Reshaping a nanobody against dihydroneopterin aldolase

The target is 7,8-dihydroneopterin aldolase from Nitriliruptoria, an enzyme of folate biosynthesis. The site spans helices, strands and neighboring loops, where many charged side chains surround a few nonpolar ones.

Target sequence: MGAGDRIELVGLRAYGRHGVQPEEHTRGQPFVVDVTLSVDLRGAGASDALRDTVDYGALADRVRAAITDTRFDLIEALAEHVAGLALDEPRVEEASVRVAKPHAPVPADVGEVAVSVTRSRESAS

Starting nanobody sequence: QVQLQESGGGLVQAGGSLRLSCAASGSTVSLYNSTWYRQAPGKQREWVATMTRDGSTTYASSVEGRFTLSRDNAKNTVYLQMNSLKPEDTAVYYCNLGRGYLSYWGQGTQVTVSS

The two are predicted to dock like this:
Amino acid sequence: MGAGDRIELVGLRAYGRHGVQPEEHTRGQPFVVDVTLSVDLRGAGASDALRDTVDYGALADRVRAAITDTRFDLIEALAEHVAGLALDEPRVEEASVRVAKPHAPVPADVGEVAVSVTRSRESAS
Amino acid sequence: QVQLQESGGGLVQAGGSLRLSCAASGSTVSLYNSTWYRQAPGKQREWVATMTRDGSTTYASSVEGRFTLSRDNAKNTVYLQMNSLKPEDTAVYYCNLGRGYLSYWGQGTQVTVSS
Repeated sequence: MGAGDRIELVGLRAYGRHGVQPEEHTRGQPFVVDVTLSVDLRGAGASDALRDTVDYGALADRVRAAITDTRFDLIEALAEHVAGLALDEPRVEEASVRVAKPHAPVPADVGEVAVSVTRSRESAS
Repeated sequence: QVQLQESGGGLVQAGGSLRLSCAASGSTVSLYNSTWYRQAPGKQREWVATMTRDGSTTYASSVEGRFTLSRDNAKNTVYLQMNSLKPEDTAVYYCNLGRGYLSYWGQGTQVTVSS
């Protein structure tokens, strides 16, 4: 892979019900998701054509819907799910996903709880 | 174990046609997005065309109107019909079955287009 070109969706905020605590299921909380896509951007940069790049607006909407319309015990699982959505875009070689709970109900005074995963098109076997 | 076998590559004159096949075993092609990529010597691998699980197709702008994807579920095979071939289409073509980050690759088939 050549240049390390990226598309970034930063600070996507939506309300969701992920977590293991009962109040997380019933009350919910905000989640903040960042998605970084490794994509060769040279073609789109030369052509100035929307068809030559990733439709990141549509992807952002699917990520927002994943936060609001699914329910996982672990934000690791939400991060896996979002990475899968990103990799369904055929131009994307690698996706990095960060899922944060800025108001996580933990017994310590932390600013937020977050997980980050990075996934690529490598064979599963 | 999912395995993919590409076939149908070869040498063809500019303006000619080829049909590539990607036969799958170990799983059903319709459970995945079916994608062709290609890689010419010294270049990065590029996306060519994708058929989503529901049968919808999309194509890179460089091949749209000339290449057509189809799927034969009874033969568990995806096809890439390549018409009006150009020397710029010369590459190794790879079949991919994918769903999210789950991905299976064939070993590739050489297509060479002479002027």

All structures and effects on binding here are computed, not measured, and reflect how a structure prediction model judges the interface. Residues are numbered sequentially along each chain, without an antibody numbering scheme.

The starting nanobody, our first working design, makes much of its contact through its framework. Its Tyr37 hydrogen bonds to the target's Arg121 and Pro90 backbone, Trp47 lies against target Pro90 and Arg91, and Arg45 forms a salt bridge with target Glu93. In the CDR3 loop, Gly100 and Tyr101 hydrogen bond to the target's Asp88 and Glu80, respectively.

Gly100Tyr, in CDR3, is predicted to leave the nanobody far less able to bind. Glycine bonds to target Asp88 through its backbone, whereas the tyrosine design has no reliable bound arrangement. A large ring may not fit where the loop runs so near the helix, and glycine stays.

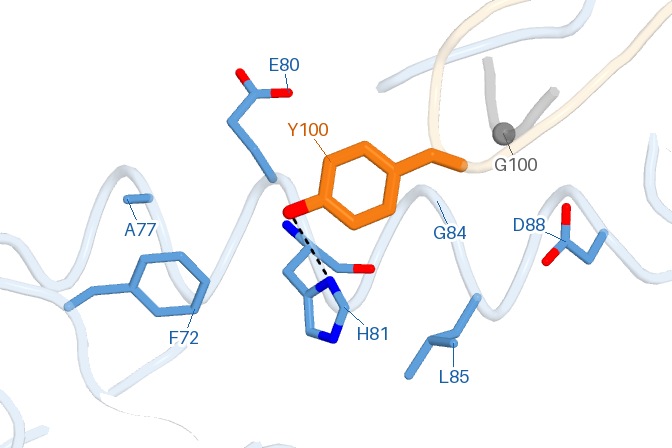
Gly100Tyr, with the old residue in gray, the new one in orange and target residues, including Glu80, Gly84 and Asp88, in blue. Throughout, dashed lines are the polar contacts of just the one model drawn; only those that persist from model to model count as bonds in the text.

Judged against the working design, Thr35Tyr in CDR1 has a firmer predicted hold. Threonine makes no consistent contact, but tyrosine hydrogen bonds to the backbone of target Asp88 and rests against Pro90. Its length probably closes a gap, and aromatic rings pair well with proline. The binder's Arg45 also switches its salt bridge from target Glu93 to Glu122. This becomes the working design.

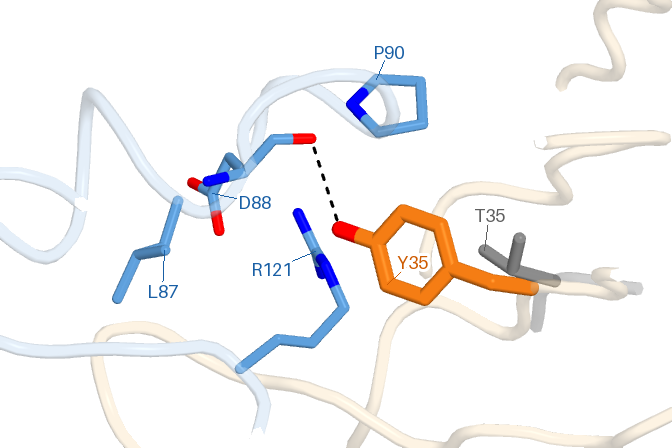
Thr35Tyr beside target Leu87, Asp88, Pro90 and Arg121.

Asn33Lys, also in CDR1, is expected to weaken binding. Asparagine only grazes target Asp88, while lysine hydrogen bonds to its backbone, and the binder's Arg45 regains target Glu93. These apparent gains do not explain the decline, and the substitution is dropped.

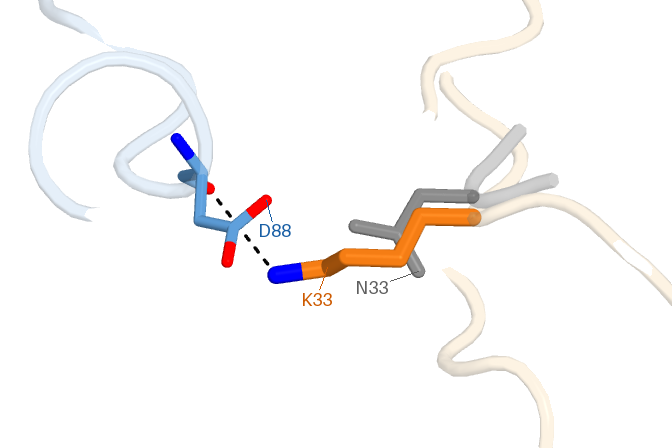
Asn33Lys beside target Asp88.

With Tyr101Arg in CDR3, the binder is predicted to roughly match the working design. Tyrosine's packing against target Glu80 and Arg119 gives way to a salt bridge with Glu80, and the binder's Tyr59 loses a backbone hydrogen bond to target Arg51. Gains and losses may cancel, and tyrosine stays.

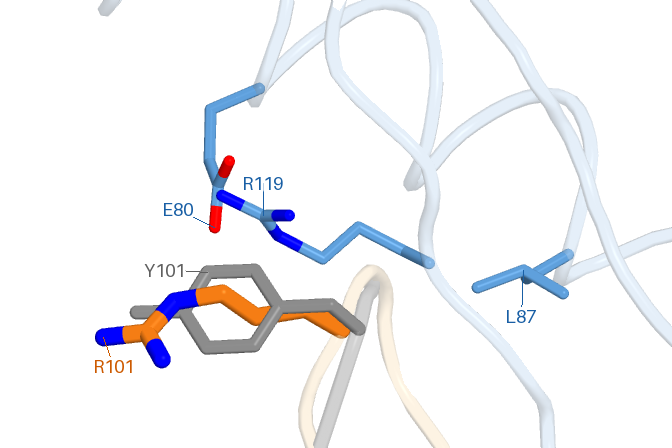
Tyr101Arg with target Glu80, Leu87 and Arg119.

Tyr35Gln is computed to make the nanobody much less able to bind. Tyrosine engages target Asp88 and Pro90, but the glutamine design cannot be placed with confidence. Glutamine can form hydrogen bonds, so what it lacks is probably the ring's reach and flat surface.

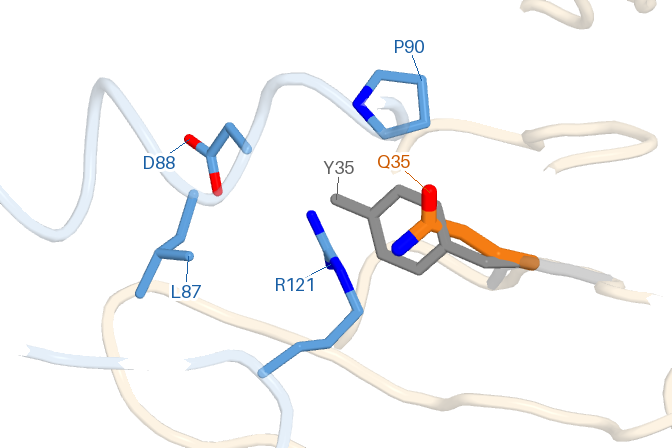
Tyr35Gln laid onto the earlier design's pose, with target Leu87, Asp88, Pro90 and Arg121.

Next to the working design, Asn33Ser has a far looser modelled grip. Asparagine's contact with target Asp88 is marginal, yet serine yields no convincing complex. So light a contact hardly explains the loss; asparagine may instead help shape CDR1.

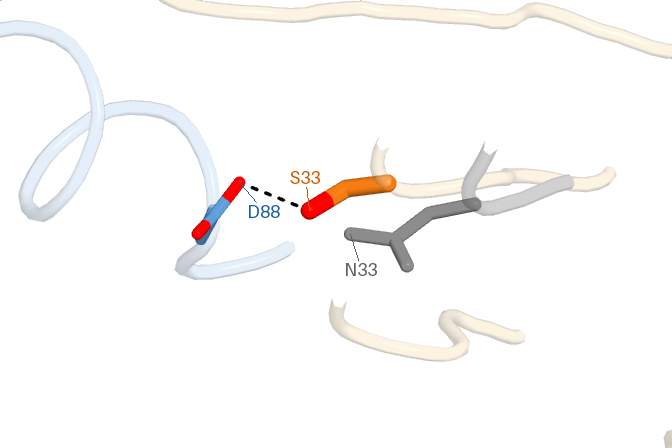
Asn33Ser near target Asp88.

Asn33Asp is expected to weaken binding sharply, and no dependable complex emerges. Aspartate is about the size of asparagine but would bring a negative charge near target Asp88. Repulsion could contribute, though the losses with serine and lysine suggest a need for asparagine itself.

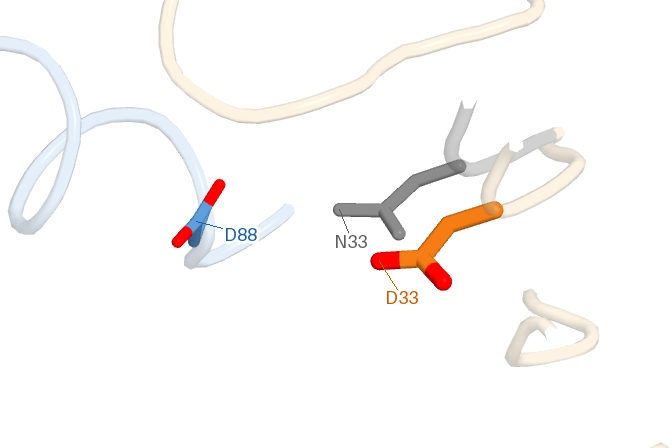
Asn33Asp near target Asp88.

With Gly100Thr in place, the binder is predicted to fall far short of the working design. There, glycine lightly brushes target Gly84, Leu87 and Asp88; threonine does the same and also skims Glu80. The contacts reveal little, but a branched side chain may resist a backbone shape that glycine adopts easily.

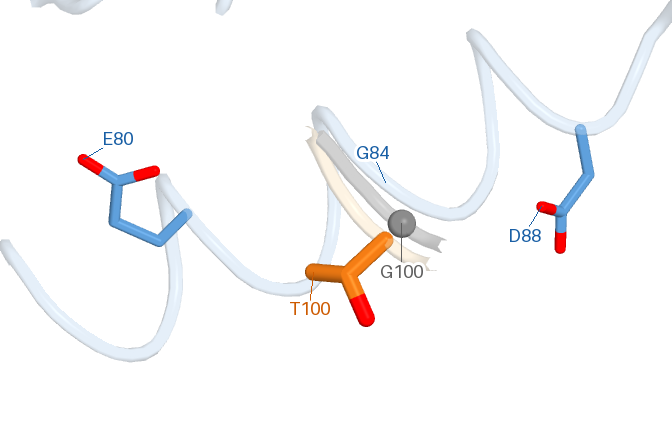
Gly100Thr with target Glu80, Gly84 and Asp88.

Ser103Trp, in CDR3, is predicted to leave the nanobody less able to bind. Serine sits against target Arg121 and hydrogen bonds to its backbone. Tryptophan loses that bond while contacting Arg121 and Leu87, and the binder's Tyr35 gains packing against target Asp88. The extra surface apparently does not repay the lost bond.

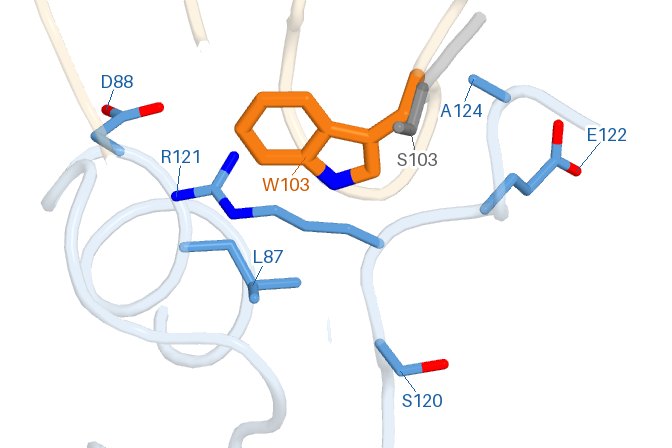
Ser103Trp among target Leu87, Asp88, Arg121 and their neighbors.

Compared with the working design, Ser103Glu has a much weaker computed hold. Serine's bond to the target Arg121 backbone gives way to an uncertain placement of the whole binder. A nearby arginine might seem to invite glutamate, but target Glu122 is also close, and a short hydroxyl side chain may simply fit better.

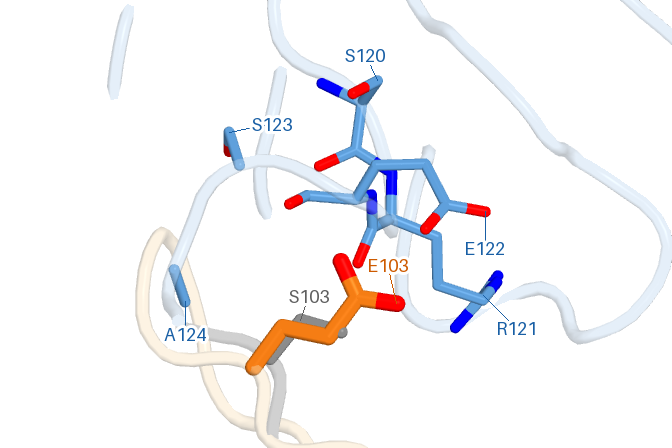
Ser103Glu laid onto the earlier design's pose, with target Ser120 through Ala124.

Leu102Gln, in CDR3, is expected to reduce binding greatly. Neither residue touches the target consistently. Elsewhere, the binder's Tyr59 loses its bond to target Arg51, while Arg45 regains target Glu93. The effect is presumably indirect, perhaps because leucine supports the loop's conformation.

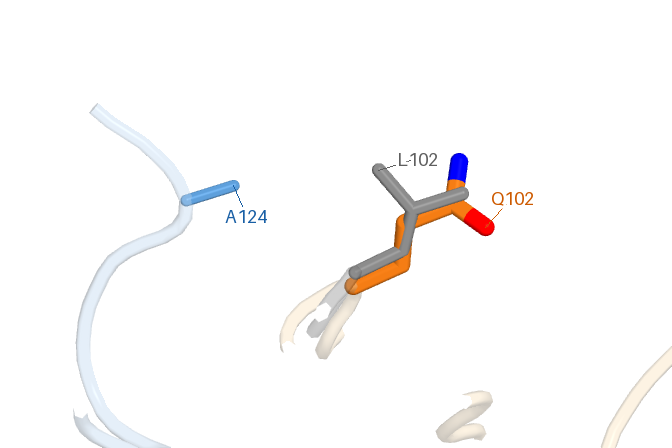
Leu102Gln with target Ala124.

Carrying Gly100Lys, the binder is predicted to underperform the working design. Lysine, like glycine, only skims target Gly84, Leu87 and Asp88, but the binder's adjacent Tyr101 no longer rests on target Glu80. This again suggests that a side chain here disturbs the loop.

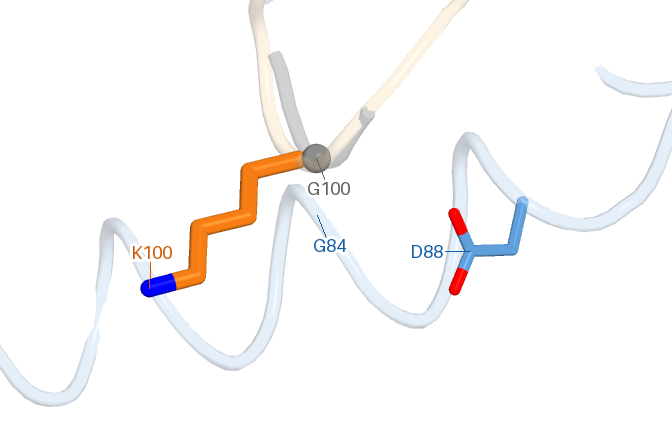
Gly100Lys with target Gly84 and Asp88.

Tyr35Trp is modelled as leaving the nanobody far less able to bind. In place of tyrosine's fit against target Asp88 and Pro90, there is no trustworthy bound structure. Being aromatic is apparently not enough, since tryptophan is bulkier and lacks the hydroxyl.

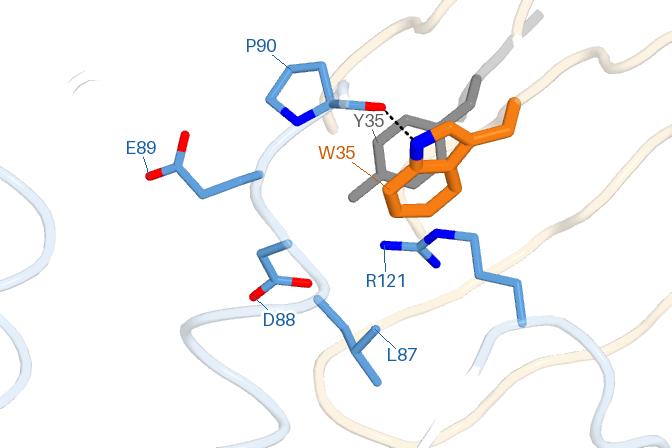
Tyr35Trp with target Leu87 through Pro90, and Arg121.

Set against the working design, Tyr35Arg has a far looser predicted hold. Tyrosine's contacts with target Asp88 and Pro90 disappear, and the new positive charge lands close to target Arg121, where repulsion is likely.

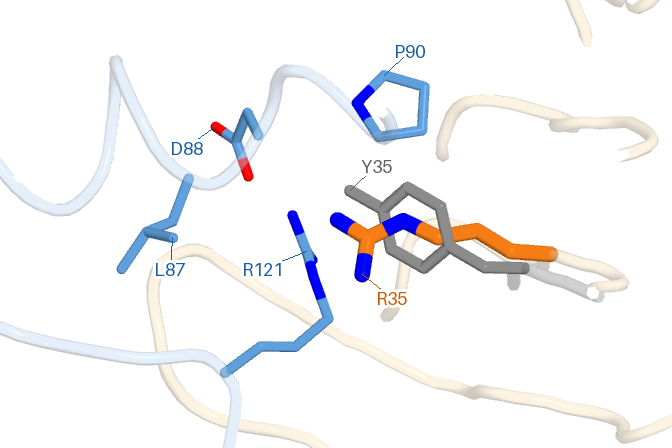
Tyr35Arg with target Leu87, Asp88, Pro90 and Arg121.

Tyr35Phe is expected to weaken binding. Removing only the hydroxyl preserves the contact with target Pro90 but removes the bond to the Asp88 backbone. The binder's Tyr101 and Ser103 also lose packing, although Arg45 regains target Glu93. The loss is milder than with glutamine, tryptophan or arginine, suggesting that ring and hydroxyl both contribute. Tyr35 stays.

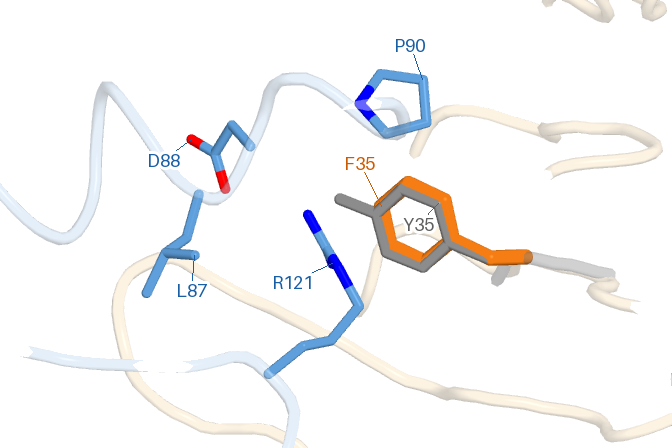
Tyr35Phe with target Leu87, Asp88, Pro90 and Arg121.

With Tyr101Val in place, the binder is predicted to outbind the working design. Valine keeps tyrosine's contacts with target Glu80 and Arg119 and adds Ala83. A compact nonpolar side chain probably nestles better between alanine and the hydrocarbon stems of those charged residues. The binder's Arg45 regains target Glu93 too, but that also happens in several poorer designs. The substitution is kept.

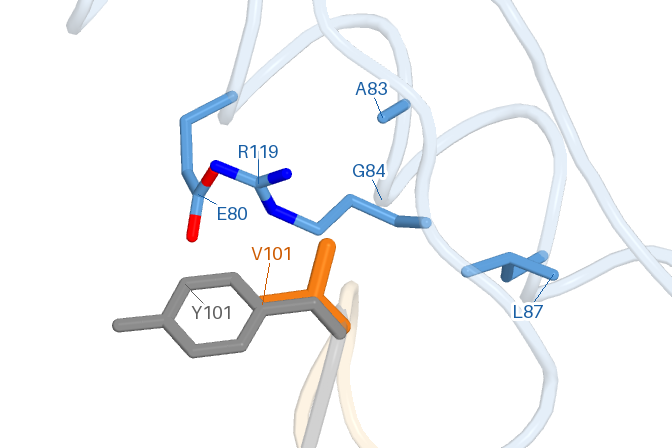
Tyr101Val with target Glu80, Ala83, Gly84, Leu87 and Arg119.

The best design overall is Thr35Tyr + Tyr101Val. Its interface is modelled with confidence, and it is predicted to bind far better than the starting nanobody.

Final sequence: QVQLQESGGGLVQAGGSLRLSCAASGSTVSLYNSYWYRQAPGKQREWVATMTRDGSTTYASSVEGRFTLSRDNAKNTVYLQMNSLKPEDTAVYYCNLGRGVLSYWGQGTQVTVSS

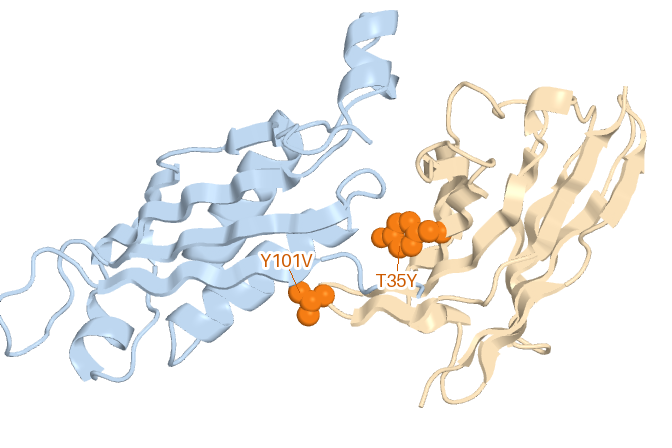
The whole final complex, with the target in pale blue, the binder in pale orange and the Thr35Tyr + Tyr101Val side chains as orange spheres.

Against this target, the predictions favor a binder that gathers aromatic rings around the target's Pro90, here Tyr35, Tyr37 and Trp47. Position 35 does best with tyrosine, whose hydroxyl also reaches the target's Asp88 backbone. At position 101, compact valine is preferred to tyrosine or a salt-bridging arginine. Other contacts, untested by substitution, complete the interface: binder Gln44 with target Met1 and Arg42, Arg45 with target Glu93, Trp105 with target Arg121, Glu122 and Ala124, and Tyr59, Ser61 and Glu64 with target Arg51.

The predictions also favor keeping the binder's flexible Gly100, whose backbone bonds to target Asp88 in the final design, along with neutral Asn33, nonpolar Leu102 and small, polar Ser103. They argue against added bulk at 100 or 103, positive charge at 35, negative charge at 33 or 103, and treating a residue as free to change just because it makes little contact.